The site on this calcium-binding protein from Bacillaceae poses a mixed chemical problem. Its loops set aromatic side chains, which favor being covered, among carboxylates, which are costly to bury without a polar partner. The binder is a nanobody, and both chains are numbered sequentially, without an antibody scheme. Every structure and binding outcome here is computed rather than measured.

Target sequence: MLNITKDLTDEFDIGRNWISIIQESVTFPFKAEVGDWQEWGSPVQEGDQVKVHRIDDFYDNLYGLIVNTRLGRKKYHLPLVDLEPIDLSKEQAAVIDDYKVWFSNR

Starting binder: EVQLVESGGGLVQPGGSLRLSCAASGGTIGNAFIGWFRQAPGKEREFVAAINRLFGYIAYADSVKGRFTISADNSKNTAYLQMNSLKPEDTAVYYCAKRLSRGSADWGQGTLVTVSS

Predicted starting complex, target first:
């Protein structure tokens, strides 16, 4: 059953549509906890709380959607899929979760 | 399936400089994370520097901050590590790596850097 994105046959087109959906549905800034992000030399660690300020206007096939965050005074770009929202409404958090499910099964 | 070949290693006196190159073939470095690591005799391989230009991501080990600079030139399909103010403790085999997935990377064969009087 592939009908949920039948008008979009390209992963990149679908990923870019997620940018619009999230920008329209989710309140920025919001707080999130860093999940299992493990990248070379990253000062951001699992369990850190970040403030998510905006989403970048592109989609990467390895990391998905990228968000601009702050940990204290420092700025970091992190994959949205590695963040767990803390202070979003149940409805807004569900939009993020739906994106993550799509990305995991893409 | 990308082949990474490091070059630019050699013998240099303390305080000297070297520039390492990591040339990719059989594929592109593209938007991937590129990293430099090193392994000194009798020690575990350690992180040196990483770059991803799409993320605006640059990171360095504390031991090399201010002395080493990582860069990448996608038109030449090559990443670089500029090493200045070299110290004997920088002596190691230097490896570059390209992230393939969230848990794997391609590795080069390494280039030896020796910093000695």
């Amino acid at each position: 059953m592939l009908n949920i994105t039948k008008d979009l046959t390209d992963e990149f087109d679908i990923g870019r549509n997620w940018i619009s959906i999230i920008q329209e549905s989710v309140t920025f800034p919001f707080k999130a906890e860093v999940g299992d992000w493990q990248e070379w030399g990253s000062p951001v660690q699992e369990g850190d709380q970040v403030k998510v300020h905006r989403i970048d206007d592109f989609y990467d096939n390895l990391y998905g959607l990228i968000v601009n965050t702050r940990l204290g005074r420092k700025k970091y770009h992190l994959p949205l899929v590695d963040l767990e929202p803390i202070d979003l409404s149940k409805e807004q958090a569900a939009v993020i979760d739906d994106y993550k499910v799509w990305f995991s099964n893409r | 399936e990308v082949q990474l070949v490091e070059s630019g290693g050699g013998l240099v006196q303390p305080g000297g400089s070297l520039r390492l190159s990591c040339a990719a073939s059989g594929g592109t470095i593209g938007n991937a994370f590129i990293g430099w690591f090193r392994q000194a005799p009798g020690k575990e391989r350690e992180f040196v520097a990483a770059i991803n230009r799409l993320f605006g991501y640059i990171a360095y080990a504390d031991s090399v901050k201010g002395r080493f600079t990582i860069s990448a030139d996608n038109s030449k399909n090559t990443a670089y590590l500029q090493m200045n103010s070299l110290k004997p403790e920088d002596t190691a085999v230097y490896y570059c790596a390209k992230r393939l997935s969230r848990g794997s990377a391609d590795w080069g064969q390494g280039t030896l850097v020796t910093v000695s009087s």

## Design 1

A50E/A97P replaces binder alanines in CDR2 and CDR3 that both rest against the target's W40. This variant is predicted to bind far less tightly than the running best, which is still the starting binder. No reliable pose emerges. A carboxylate probably suits the indole poorly, and proline may distort the base of CDR3.

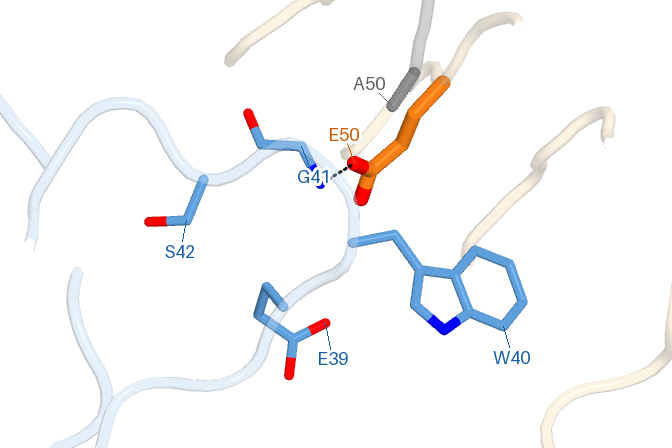
A50E near target E39, W40 and G41, with the old side chain gray, the new one orange and target residues blue. Here and below, any dashes link polar atoms that lie close in one sampled model; the discussion ignores those that don't recur across predictions.

## Design 2

F33H/F55V changes CDR1's F33, which lies against target E39, W40 and Y63, and CDR2's F55, which contacts target Y63, I66 and H77. The predicted effect is to reduce binding. The model cannot place the variant with confidence, so lost hydrophobic surface is only a guess at the cause.

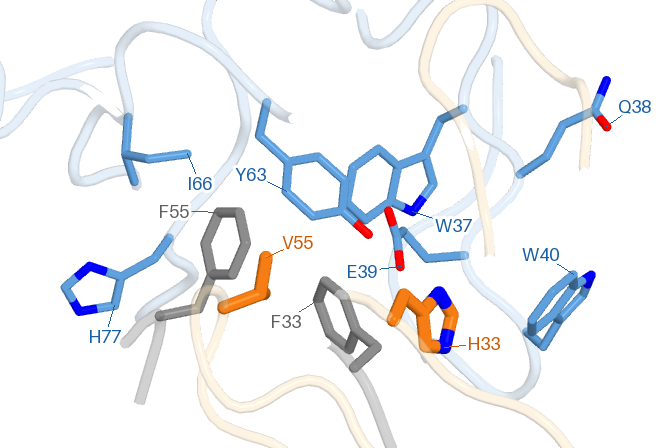
F33H/F55V with target E39, W40, Y63, I66 and H77.

## Design 3

F33Y/R102L adds a hydroxyl to that same CDR1 ring and removes a CDR3 arginine that touches target Y63 and salt-bridges to D82. Predicted binding worsens, and the pose is uncertain. Leucine cannot pair with a carboxylate, which may contribute.

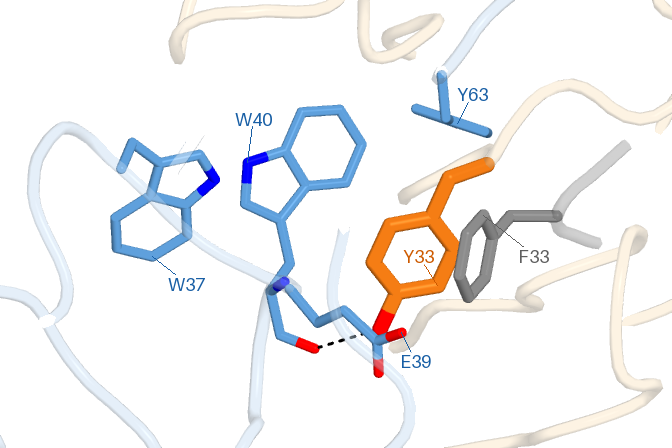
F33Y with target W37, E39, W40 and Y63.

## Design 4

A50I/R102N enlarges an alanine facing target W40 and shortens the arginine paired with target D82. With these substitutions, affinity is expected to fall sharply. There is no dependable pose, but isoleucine could crowd the tryptophan, and asparagine lacks arginine's reach and charge.

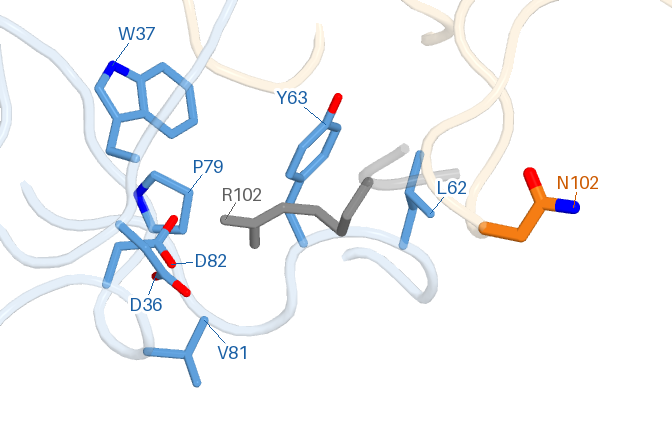
R102N laid onto the earlier pose, near target Y63 and D82.

## Design 5

G35Q/A97N alters CDR1's G35, which grazes target W40, and A97, which sits against it. The variant is expected to bind much more weakly than the running best. It has no convincing placement; both amides plausibly intrude on space the indole needs.

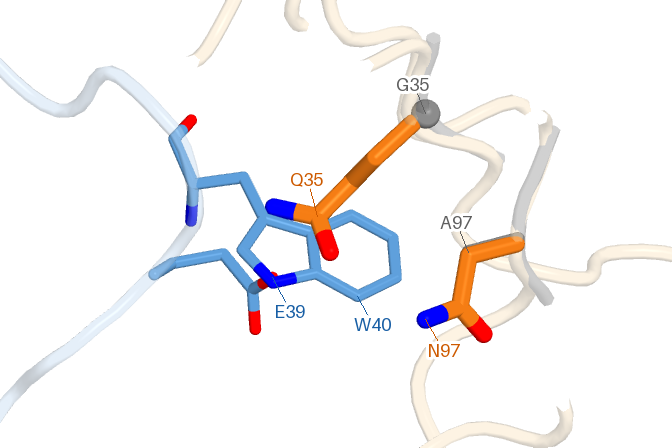
G35Q/A97N laid onto the earlier pose, beside target E39 and W40.

## Design 6

F33M/L100F replaces the ring against target E39, W40 and Y63, and a CDR3 leucine that only brushes target L62. This does essentially nothing to predicted binding, so the running best stands. Binder M33 keeps E39 and W40 but loses Y63, while F100 stays peripheral. Position 33 apparently need not be aromatic.

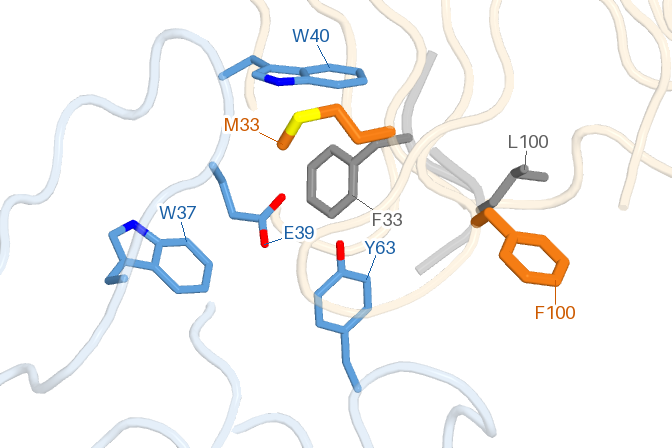
F33M/L100F with target W37, E39, W40 and Y63.

## Design 7

G35H/F55Y changes the glycine skimming target W40 and the phenylalanine over target Y63, I66 and H77. Computed binding worsens greatly, with no trustworthy pose. As in design 5, crowding at binder position 35 is a reasonable suspect, although the added hydroxyl could also matter.

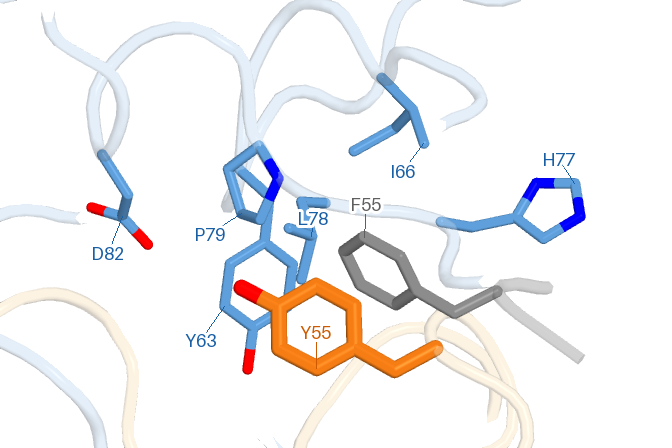
F55Y with target Y63, I66, H77 and P79.

## Design 8

F33G/R99E removes the ring against target E39, W40 and Y63, and reverses the charge of CDR3's R99, which salt-bridges to E39 and lies on W40. Affinity is predicted to rise, and this becomes the running best.

Binder G33 hardly reaches W40, while E99 packs against E39 and W40 and hydrogen-bonds to the W40 backbone. Binder L54 gains target Y63, and F55 gains E39 and L78. Removing the ring may let CDR2 settle differently, but the contacts do not explain why trading a salt bridge for neighboring negative charges is tolerated.

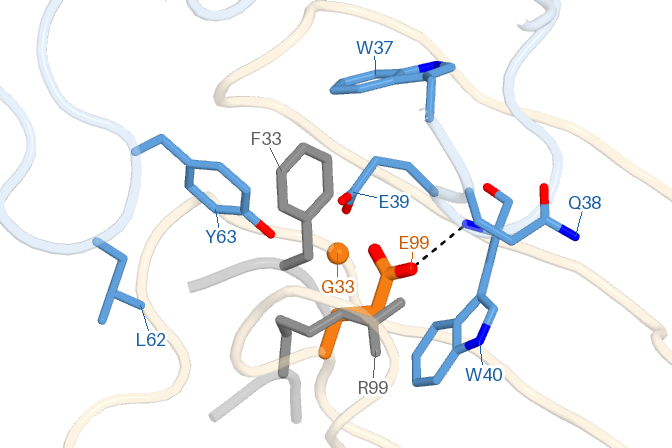
F33G/R99E with target E39, W40 and Y63.

## Design 9

A32G/G33Q changes CDR1 residues that only graze the target, A32 at Y63 and G33 at W40. This variant is predicted to bind less tightly than the running best. Binder G32 remains marginal, and Q33 contacts target E39 and W40, hydrogen-bonding to the latter's backbone. Binder Y57, however, loses its packing on W40 and G41, so the new contacts may come at CDR2's expense.

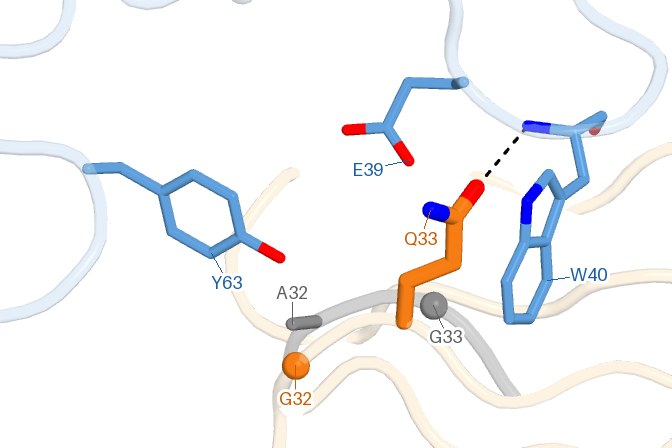
A32G/G33Q with target E39, W40 and Y63.

## Design 10

A32W/L100Y puts aromatics where binder A32 brushes target Y63 and L100 brushes L62 and Y63. The modelled effect is to improve binding, and both substitutions are carried forward. Binder W32 covers target N61, L62 and Y63 and hydrogen-bonds to D60, while E99 trades its backbone bond for one to Y63. Y100 stays marginal. The indole, offering both broad surface and an NH donor, is the likelier contributor, though it is not tested alone.

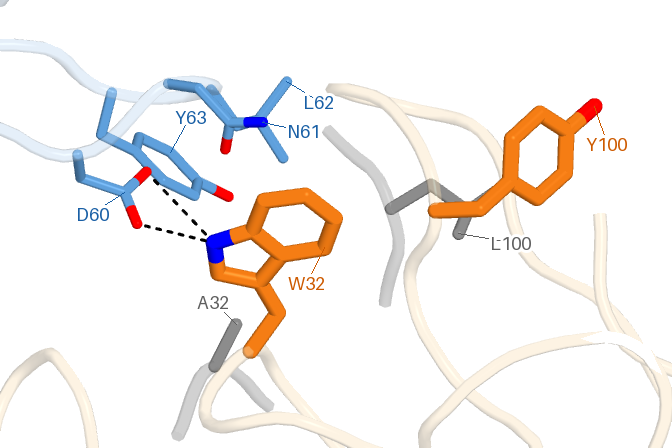
A32W/L100Y with target D60, N61, L62 and Y63.

## Design 11

G33Q/A105D replaces the glycine grazing target W40 and a CDR3 alanine packed against it. Predicted binding worsens severely. Binder Q33 hydrogen-bonds to target E39 and Y63, but W32 loses D60, L62 and Y63. Binder D105 still meets W40, so the likely costs are a charge against the indole and a displaced W32.

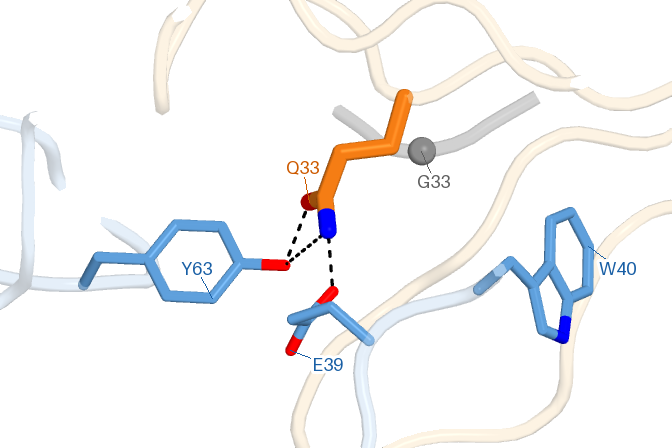
G33Q with target E39, W40 and Y63.

## Design 12

G33Q/G103R changes the same glycine near target W40 and a CDR3 glycine with no persistent contact. Should the binder carry both, its affinity is expected to fall. Binder Q33 hydrogen-bonds to target E39 and the W40 backbone, and R103 engages D36 and Q38, while Y57 loses G41. The contacts do not readily explain the decline; desolvation or lost glycine flexibility may outweigh the new bonds.

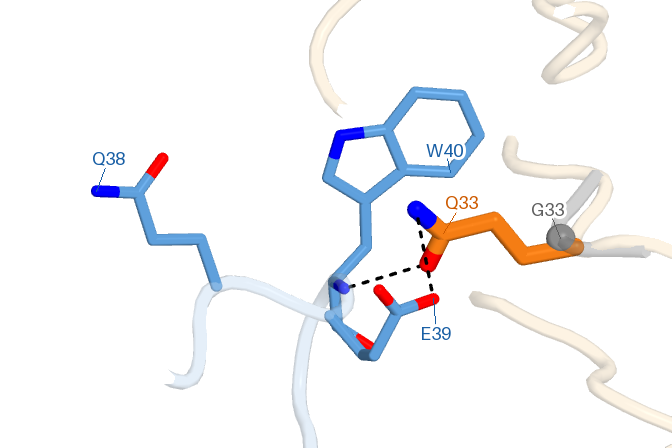
G33Q with target Q38, E39 and W40.

## Design 13

W32A/E99R restores starting residues in place of W32, which spans target D60 to Y63, and E99, which hydrogen-bonds to Y63. The variant is predicted to bind more weakly than the running best. Binder A32 scarcely reaches Y63, and R99 lies on W40 without recovering its salt bridge to E39. Nothing evident repays the lost indole contacts.

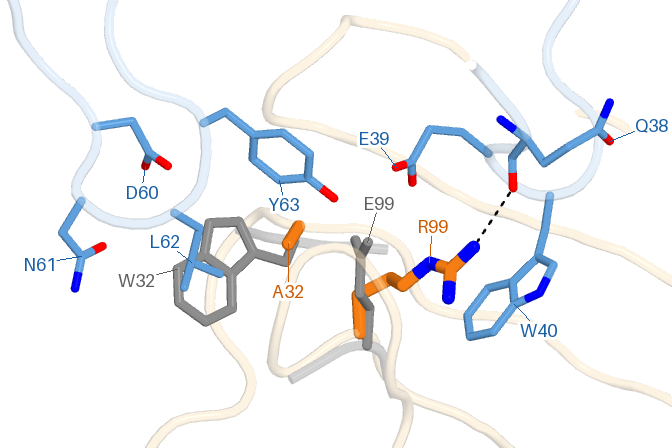
W32A/E99R with target E39, W40, D60 and Y63.

## Design 14

W32L/Y57W changes that tryptophan and CDR2's Y57, which covers target G41, S42 and P43 and hydrogen-bonds to the W40 backbone. The pair reduces predicted binding. Binder L32 keeps L62 and Y63 but cannot bond to D60. W57 retains the tyrosine's contacts and adds target W37 and E39, yet binder L54 loses D60 and I66. A looser hold around D60 may be the cost.

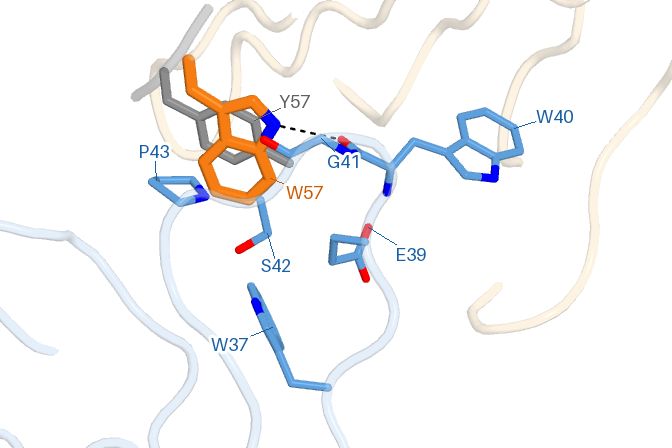
Y57W with target W37, W40, G41, S42 and P43.

## Design 15

I34Y/R102F replaces a CDR1 isoleucine at the fringe of target W40 and the arginine that contacts target L62, Y63 and D82. Computed binding drops steeply, and no credible pose is found. The salt bridge is again forfeited, and tyrosine may disrupt the nanobody's core, where residue 34 usually points.

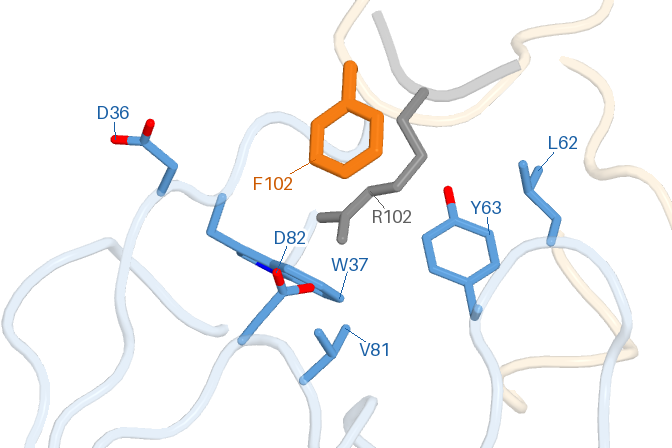
R102F laid onto the earlier pose, near target L62, Y63 and D82.

## Design 16

F55L/G56R alters CDR2's F55, now against target W37, E39, Y63 and H77 to P79, and its neighbor G56, which has no lasting contact. Affinity is predicted to rise, giving a new running best. Binder L55 fits against target W37, Y63, I66 and P79, while R56 lies on H77 and salt-bridges to the target's D56. Probably leucine preserves enough hydrophobic packing while arginine adds a complementary charge, though their shares cannot be separated.

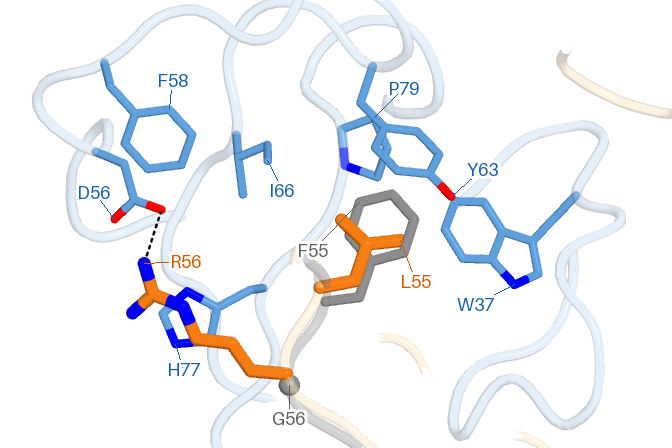
F55L/G56R with target W37, D56, Y63, I66, H77 and P79.

## Design 17

W32S/E99Q shrinks the tryptophan on target D60, L62 and Y63, and neutralizes the glutamate that sits near target E39 and bonds to Y63. This variant is expected to bind less tightly than the running best. Binder S32 keeps only Y63, Q99 bonds to the backbone of target Q38 and W40, and R102 loses a salt bridge to E39. Any relief of charge repulsion apparently fails to cover these losses.

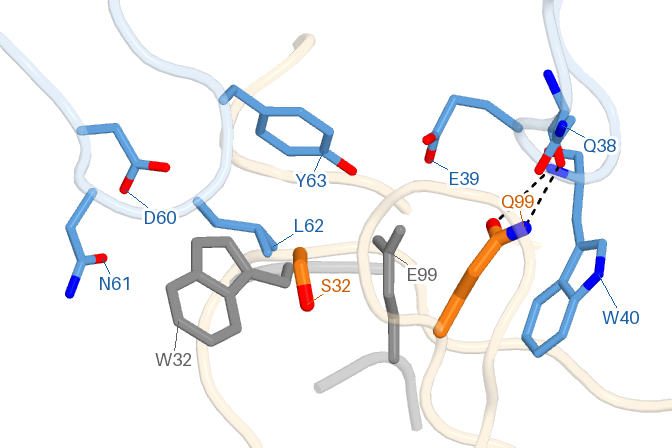
W32S/E99Q with target Q38, E39, W40, D60 and Y63.

## Design 18

G33Q/L54I changes the glycine skimming target W40 and Y63, and a CDR2 leucine against target F58, D60, Y63 and I66. Predicted binding is essentially unchanged, and the running best is retained. Binder Q33 bonds to E39 and the W40 backbone, while I54 gives up F58 and I66. Gains and losses may cancel.

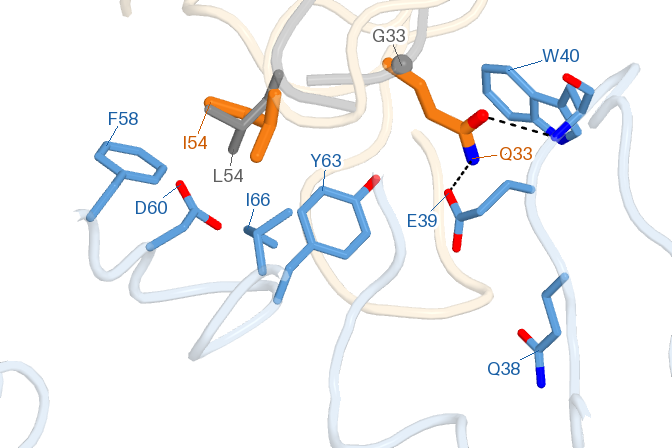
G33Q/L54I with target E39, W40, F58, D60, Y63 and I66.

## What the target wants

The best design overall is design 16, carrying A32W/F33G/F55L/G56R/R99E/L100Y. It has a confidently modelled interface and is predicted to bind far better than the starting binder.

Final binder: EVQLVESGGGLVQPGGSLRLSCAASGGTIGNWGIGWFRQAPGKEREFVAAINRLLRYIAYADSVKGRFTISADNSKNTAYLQMNSLKPEDTAVYYCAKEYSRGSADWGQGTLVTVSS

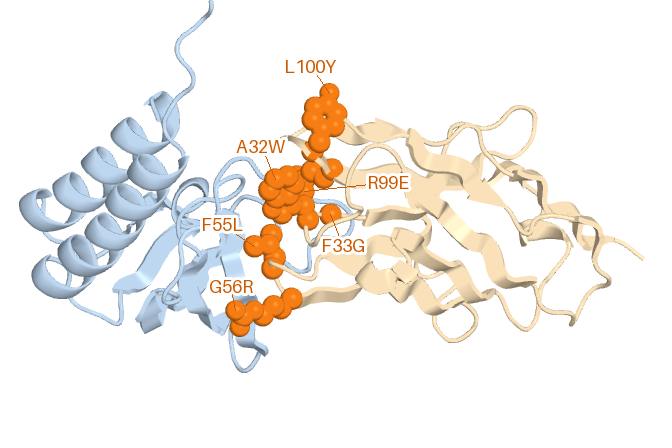
The final complex, with the target pale blue, the binder pale orange and side chains that differ from the start as orange spheres.

The predictions favor a roomy, nonpolar seat for target W40, lined by the binder's framework F37 and F47 and by small residues at 35, 50, 97 and 105. Every variant putting bulk or charge at those small positions is predicted to fare far worse, although substitutions always come in pairs, so single assignments remain inferences.

Around target Y63, the predictions favor tryptophan at binder position 32, donating a hydrogen bond to D60, and leucines at 54 and 55 covering the patch that includes F58, I66 and P79. Binder Y57 holds the target's W40 to P43 loop. Glycine suffices at 33, where glutamine adds hydrogen bonds without ever accompanying a predicted gain, and position 100 stays peripheral.

Charge is favored at particular places: binder R56 against target D56, R102 against E39 and D82, and, less intuitively, E99 bonded to Y63 despite nearby E39. The changes to avoid are crowding W40, shrinking W32, removing R102, and adding polar contacts at the expense of existing packing.